Student: The target is a bacterial polyketide cyclase: MKSSTLTAQFPCDCKTVWDIVTNNENFEWRSDLSKIKIIDENRFDEYTRNGFVTHFRITAKEPYREYRFDMENQNMRGHWSGIFESCDGGTQIIFTEEVQVKNPIMNLFVKGYLKKQQTKYITDLREVIEKL

The starting nanobody is: EVQLVESGGGLVQAGGSLRLSCAASGFTFSDYAMYWYRQAPGKQRVVVASIDFDGNTYYSNSVKGRFTISRDNAKNTVYLQMNSLKPEDTAVYYCARLPGLNEYDKDHWGQGTQVTVSS

The two are predicted to dock like this:
């Protein structure tokens, strides 16, 4: 598996950031998504703007501390985690994503793709927080 | 629509050099890794070089040290500088864009450009 870890700080309390990150009913802050389909309490599907689907299964949900899920689509499978900590001036989150691609030629560049996706996610999250 | 157009192929003597170009359109070029493949007569298409959007590169063992892949995101173009060419480098060379992690899209290929290396 290839992994990417980014740390970001946000100028609001852990509860506020947590509620945004874990609310699958309100995903409009995500610039990459057109739809989230809630399957049950632990499963949801994300759709890109072109209709590509990724399947998610929540594996840990410790309020304001730790959020984890597994993901799978036709190109990859993986694990995502967010570790939440209070810090001076707000909340720090450590984002880790681990992915195994089904096409081995892509393995060399998976880390770059993950970093790009994580950066977009963090940028979107900062923007919605700034509008509060 | 995704389009990839290769150019720069031709006939060259062993030991010579060629530079291939691939002009890309119909997608955000800077978001994708780009690949050069080749297909010798009667063989399967194989990857020879690739470059991601951060400029990291991969080379097959058969071309490492002789070929250099590069990209110019302002021109939506990927290049393959081929030095010290050998007769076994004779093939049709294809530019490719593979799908990202969150895409249905399949591999996209150019029409190819012939490289022939004479002894």
């Amino acid at each position: 598996m290839k992994s990417s870890t980014l740390t970001a700080q946000f100028p609001c309390d852990c509860k506020t950031v947590w509620d945004i990150v874990t609310n699958n009913e309100n995903f409009e802050w995500r610039s990459d998504l057109s739809k989230i389909k809630i399957i049950d309490e632990n499963r949801f599907d994300e759709y890109t703007r072109n209709g590509f689907v990724t399947h998610f299964r929540i594996t840990a949900k410790e309020p304001y501390r730790e959020y984890r899920f597994d993901m799978e689509n036709q190109n990859m499978r993986g694990h995502w985690s967010g570790i939440f900590e209070s810090c001076d001036g707000g909340t720090q989150i450590i984002f880790t994503e681990e992915v195994q691609v089904k096409n081995p030629i892509m393995n060399l560049f998976v880390k770059g793709y993950l970093k790009k996706q994580q950066t977009k996610y963090i940028t979107d999250l900062r923007e919605v927080i700034e509008k509060l | 629509e995704v389009q990839l157009v290769e150019s720069g192929g031709g006939l060259v003597q062993a030991g010579g050099s060629l530079r291939l170009s691939c002009a890309a359109s119909g997608f955000t070029f800077s978001d994708y890794a780009m690949y050069w493949y080749r297909q010798a007569p009667g063989k399967q298409r194989v990857v020879v070089a690739s470059i991601d959007f951060d400029g990291n590169t991969y080379y097959s063992n058969s071309v490492k040290g002789r070929f250099t892949i590069s990209r110019d995101n302002a021109k939506n173009t990927v290049y393959l500088q081929m030095n010290s060419l050998k007769p076994e480098d004779t093939a049709v060379y294809y530019c490719a864009r593979l799908p990202g992690l969150n895409e249905y899209d399949k591999d996209h290929w150019g029409q190819g450009t012939q490289v022939t290396v004479s002894s």

Tutor: All structures and binding changes here are computed predictions, not measurements.

Student: What does tyrosine in place of the binder's Asn102 do?

Tutor: The asparagine rests against target Phe52 and hydrogen-bonds to Asn73. Predicted affinity increases, making this the current lead. Tyrosine reaches target Phe52, Thr54, Met76 and Gln117 and hydrogen-bonds to Glu97, so it probably helps by covering more surface while finding a polar partner.

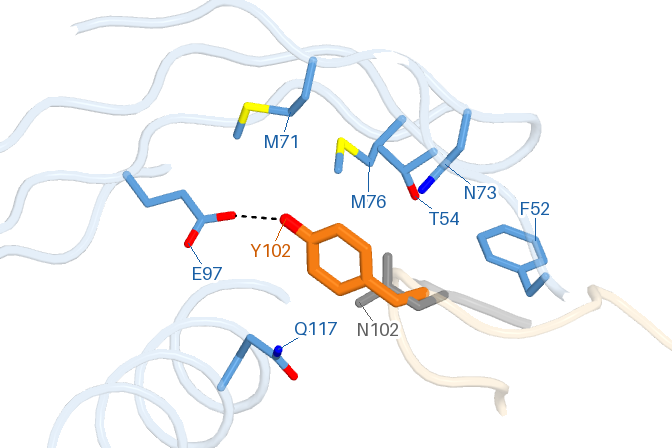
Tyrosine (orange) in place of Asn102 (gray), with target Phe52, Met76 and Glu97 (blue). Only one of the repeated predictions is pictured each time, with dashes for its possible hydrogen bonds; the text counts only contacts that most of the models share.

Student: How about leucine in place of Tyr102 and tyrosine in place of Glu103?

Tutor: Tyr102 has those new contacts, and Glu103 makes a backbone hydrogen bond with target Asn75. The calculation disfavors the pair, so the current lead stands. Leu102 retains only target Thr54 and Gln117, while Tyr103 meets target Tyr113. Losing the Glu97 and Asn75 bonds may be the cost.

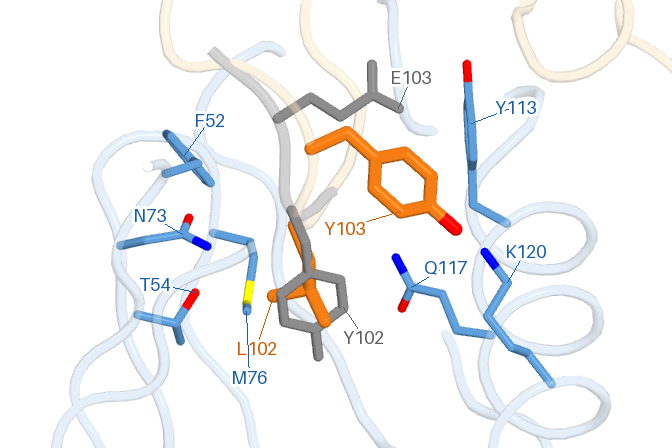
Leucine in place of Tyr102 and tyrosine in place of Glu103, with target Thr54, Tyr113 and Gln117.

Student: And isoleucine in place of Ala33, with histidine in place of Tyr58?

Tutor: Ala33 touches target Phe109 and Tyr113, and Tyr58 lies against target Leu108. These mutations are expected to enhance affinity, and both are kept. Ile33 contacts target Met106 and Phe109, while His58 stays on Leu108. Isoleucine plausibly suits this greasy helical surface, though either change could be responsible.

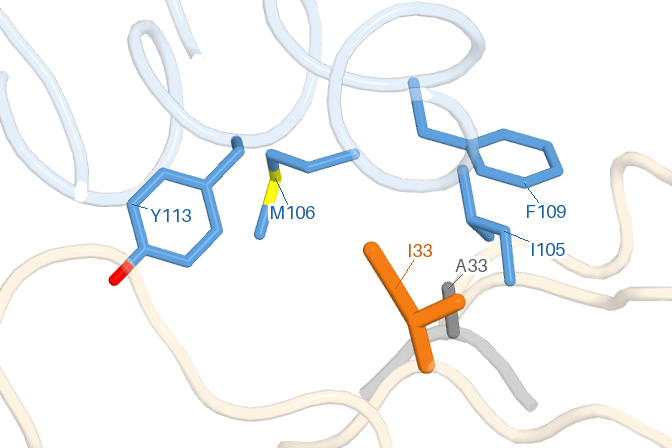
Isoleucine in place of Ala33, with target Met106 and Phe109.

Student: What about isoleucine in place of Asp52 and phenylalanine in place of His58?

Tutor: The old residues touch target Phe109 and Leu108, respectively. Predicted affinity decreases sharply, and neither mutation stays. Both contacts persist and Phe58 adds Phe109, but binder Ile33 loses target Met106 and binder Tyr35 loses target Ile105. The hydrophobic replacements may shift how the helix sits.

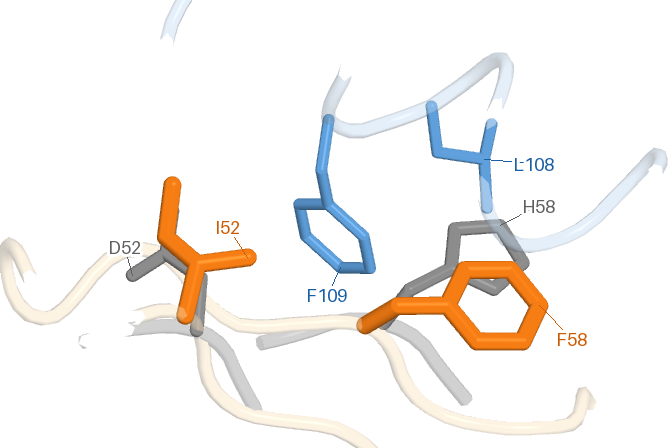
Isoleucine in place of Asp52 and phenylalanine in place of His58, with target Leu108 and Phe109.

Student: What comes of asparagine in place of Asp54 and proline in place of Tyr104?

Tutor: Asp54 has no lasting partner, while Tyr104 leans on target Phe52. This round is favored by the calculation and becomes the current lead. Asn54 stays free and Pro104 keeps Phe52, so contacts don't explain the gain. Proline might stiffen the CDR3 loop.

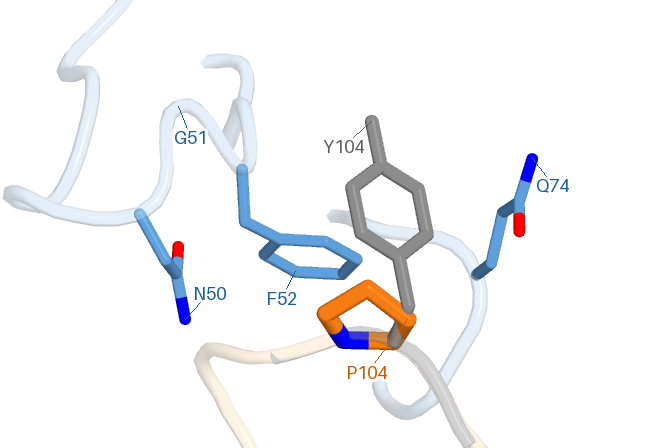
Proline in place of Tyr104, with target Phe52 and Gln74.

Student: And glutamine in place of Gly100, plus asparagine in place of Glu103?

Tutor: Gly100 grazes target Asn75, Met106 and Tyr113, and Glu103 has its backbone bond to Asn75. The pair is predicted to destabilize the complex greatly and is dropped. Gln100 engages target Asn75 and Tyr113, and the asparagine meets target Thr48 and Phe52. Yet packing elsewhere against target Val101, Met106 and Lys116 is lost, suggesting a displaced loop.

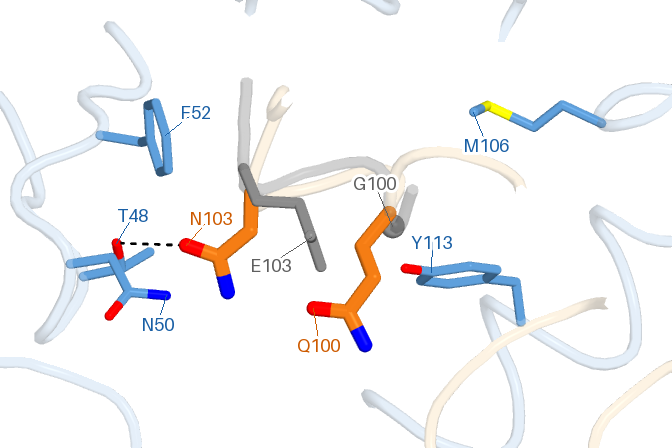
Glutamine in place of Gly100 and asparagine in place of Glu103, with target Thr48, Phe52 and Tyr113.

Student: What does isoleucine in place of Leu101 do?

Tutor: The leucine nestles among target Met76, Val101, Met106 and Tyr113, with backbone bonds to Asn73, Asn75 and Tyr113. The mutation is expected to reduce affinity, so leucine stays. Isoleucine keeps that packing and adds target Val99, but loses the Asn75 bond. Branching nearer the backbone may disturb hydrogen-bond geometry.

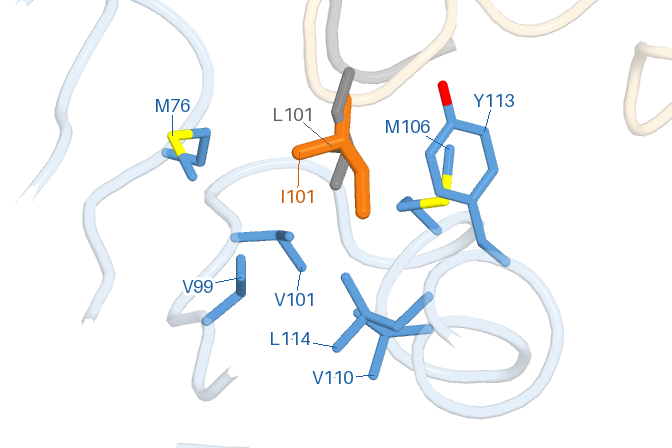
Isoleucine in place of Leu101, with target Met76, Val99, Val101 and Tyr113.

Student: How about threonine in place of Tyr102 and proline in place of Asp105?

Tutor: Tyr102 now touches target Met76 and Tyr113, hydrogen-bonds to Glu97 and has a backbone bond to Thr48. Asp105 only brushes target Asn75 and Asn103. Together the mutations are predicted to stabilize the complex, and both carry forward. Thr102 keeps just the Thr48 bond, while Pro105 meets target Gln74. A more rigid loop may outweigh the lost contacts.

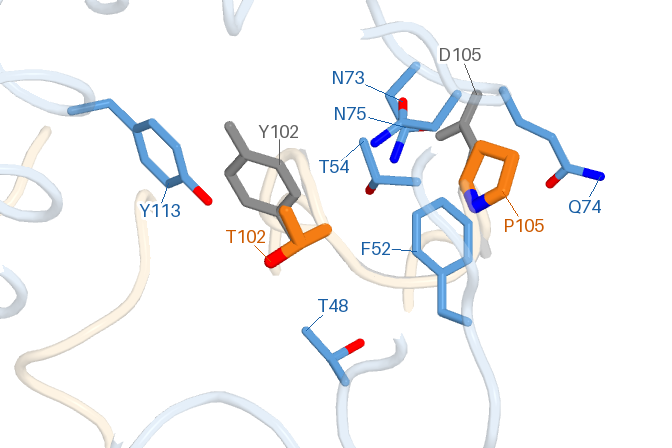
Threonine in place of Tyr102 and proline in place of Asp105, with target Thr48 and Gln74.

Student: And leucine in place of Asp52, with tryptophan in place of Thr57?

Tutor: Asp52 lies against target Phe109, which Thr57 scarcely reaches. Predicted affinity is essentially unchanged, and the current lead stands. Leu52 adds target Gly112, but Trp57 remains peripheral and binder Asn56 loses Phe109. Gains and losses may cancel.

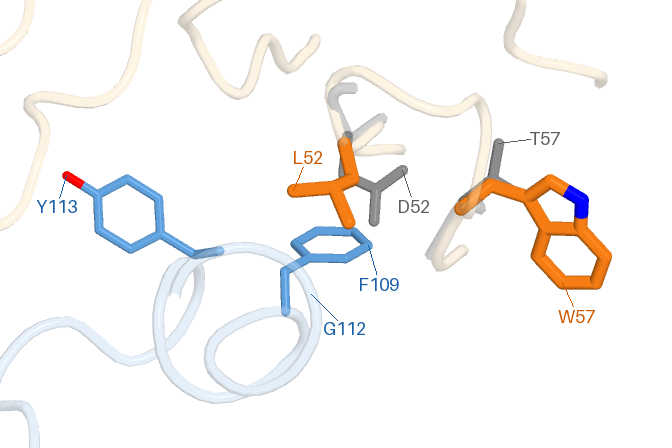
Leucine in place of Asp52 and tryptophan in place of Thr57, with target Phe109 and Gly112.

Student: What about phenylalanine in place of Tyr35 and glutamine in place of Leu98?

Tutor: Both old residues contact target Ile105, and Leu98 also meets target Met106. The calculation strongly disfavors this round, so it is discarded. Phe35 holds Ile105, but Gln98 keeps only Met106. A polar amide probably suits this hydrophobic patch poorly, though the missing tyrosine hydroxyl could also matter.

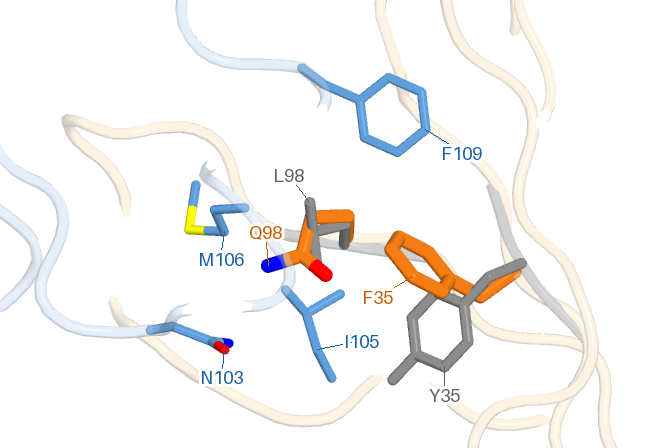
Phenylalanine in place of Tyr35 and glutamine in place of Leu98, with target Ile105 and Met106.

Student: What happens with phenylalanine in place of Leu98 and isoleucine in place of Leu101?

Tutor: Between them, the leucines cover target Met76, Val101, Ile105, Met106 and Tyr113. Predicted affinity decreases steeply, so both remain. Phe98 trades target Ile105 for Phe109, and Ile101 moves toward target Val110 and Gln117. Since Ile101 alone kept its pocket earlier, the bulky ring may be pushing it out.

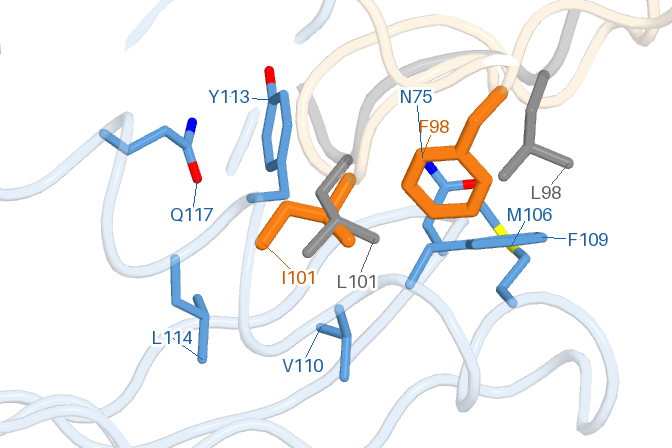
Phenylalanine in place of Leu98 and isoleucine in place of Leu101, with target Met106, Phe109 and Val110.

Student: And tryptophan in place of Glu103, plus leucine in place of Pro105?

Tutor: Glu103 has its backbone bond to target Asn75, and Pro105 rests on target Gln74. These mutations are expected to reduce affinity greatly and are set aside. Trp103 keeps the bond and adds target Asn50, but Leu105 makes little contact and binder Leu101 loses its Asn75 bond. The loop may have lost a useful shape.

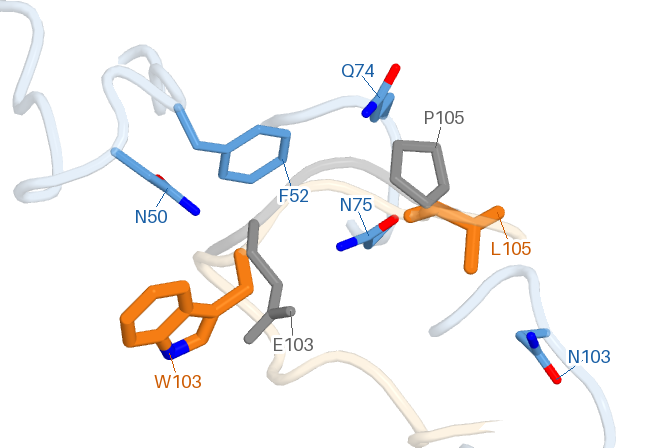
Tryptophan in place of Glu103 and leucine in place of Pro105, with target Asn50, Gln74 and Asn75.

Student: How do methionine in place of Pro99 and histidine in place of Thr102 fare?

Tutor: Pro99 skims target Met106, and Thr102 has its backbone bond to target Thr48. The pair is disfavored by the calculation and is not kept. Met99 reaches target Asn75 and Asn103, and His102 adds hydrogen bonds to target Thr54 and Gln117. These gains don't explain the result; losing proline's rigidity might.

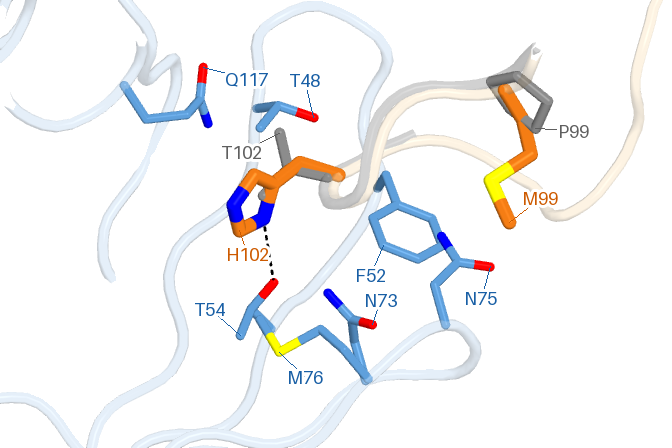
Methionine in place of Pro99 and histidine in place of Thr102, with target Thr54, Asn75 and Gln117.

Student: What about tyrosine in place of Gly100 and leucine in place of Glu103?

Tutor: Both old residues now make backbone bonds with target Asn75. This round is predicted to destabilize the complex severely, leaving the current lead intact. Leu103 keeps its bond, but Tyr100 abandons Asn75 for target Tyr113 and Lys116. The loop may need glycine's small size or backbone freedom.

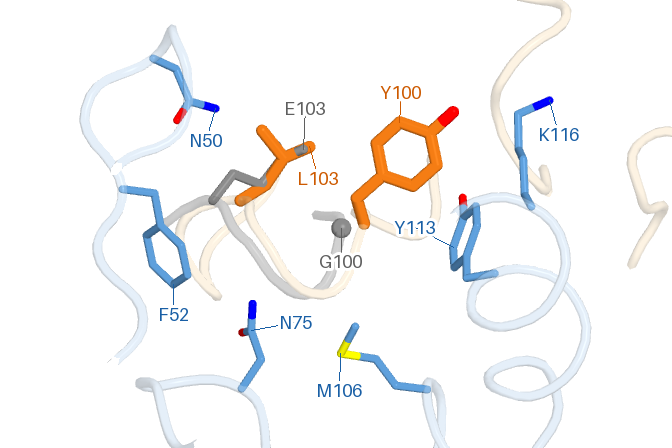
Tyrosine in place of Gly100 and leucine in place of Glu103, with target Asn75, Tyr113 and Lys116.

Student: And serine in place of Gly55, with tyrosine in place of Thr102?

Tutor: Gly55 has no stable contact, and Thr102 only its bond to target Thr48. The calculation is about neutral, so neither mutation is adopted. Ser55 stays unengaged, while Tyr102 keeps that bond and regains target Met76 and Glu97. This loop apparently accommodates either threonine or tyrosine.

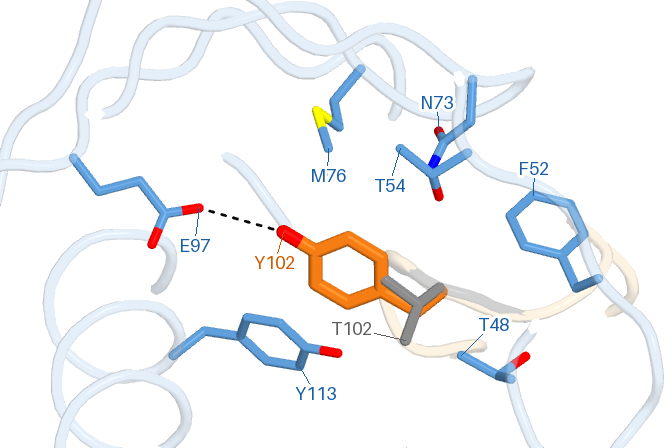
Tyrosine in place of Thr102, with target Thr48, Met76 and Glu97.

Student: What do isoleucine in place of His58 and asparagine in place of Leu98 do?

Tutor: His58 touches target Leu108, and Leu98 covers target Ile105 and Met106. Predicted affinity decreases greatly, and the pair is dropped. Ile58 adds target Phe109, but Asn98 hardly reaches the target. A shorter, polar side chain probably leaves the hydrophobic patch poorly covered, though Ile58 may contribute.

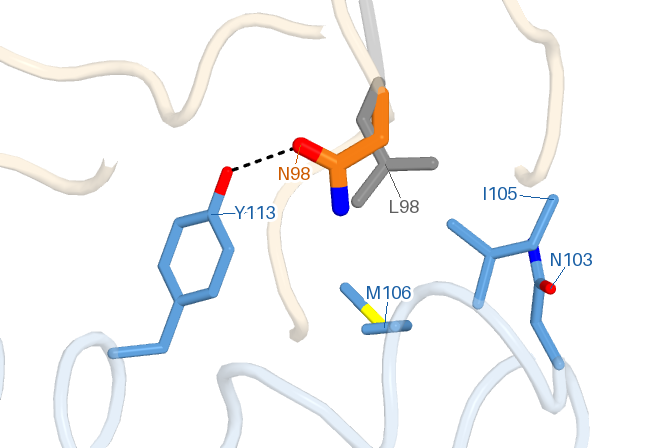
Asparagine in place of Leu98, with target Ile105 and Met106.

Student: Which design is best overall?

Tutor: The current lead, carrying Ile33, Asn54, His58, Thr102, Pro104 and Pro105, has far higher predicted affinity than the start and a confidently modelled interface: EVQLVESGGGLVQAGGSLRLSCAASGFTFSDYIMYWYRQAPGKQRVVVASIDFNGNTHYSNSVKGRFTISRDNAKNTVYLQMNSLKPEDTAVYYCARLPGLTEPPKDHWGQGTQVTVSS

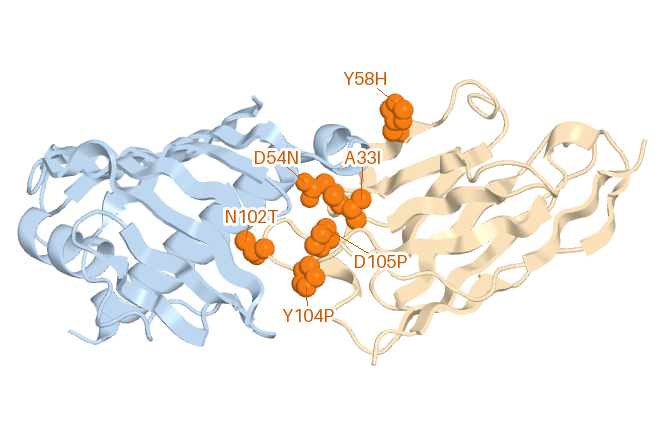
The final complex, with the target pale blue, the binder pale orange and the changed side chains as orange spheres.

Student: So what does this target want from a binder?

Tutor: The predictions favor hydrophobic cover for the target's helical Ile105, Met106 and Phe109, supplied by binder Ile33, Tyr35 and Leu98. Alongside, the binder's His58 ring meets target Leu108, its aromatic Phe53 lies on target Tyr113 and Lys116, and its acidic Asp31 pairs with that lysine.

In CDR3, they favor leucine at 101, tucked among target Met76, Val101, Met106 and Tyr113, and backbone bonds to target Thr48, Asn73 and Asn75. The preferred loop has glycine at 100, threonine or tyrosine at 102, glutamate at 103 and prolines at 99, 104 and 105.

They argue against isoleucine at 101, polar or aromatic residues at 98, large ones at 100, and replacing Glu103, Pro99 or Pro105, although only the first comes from an isolated mutation. Extra contacts seldom seem to help when they disturb existing packing or backbone bonds.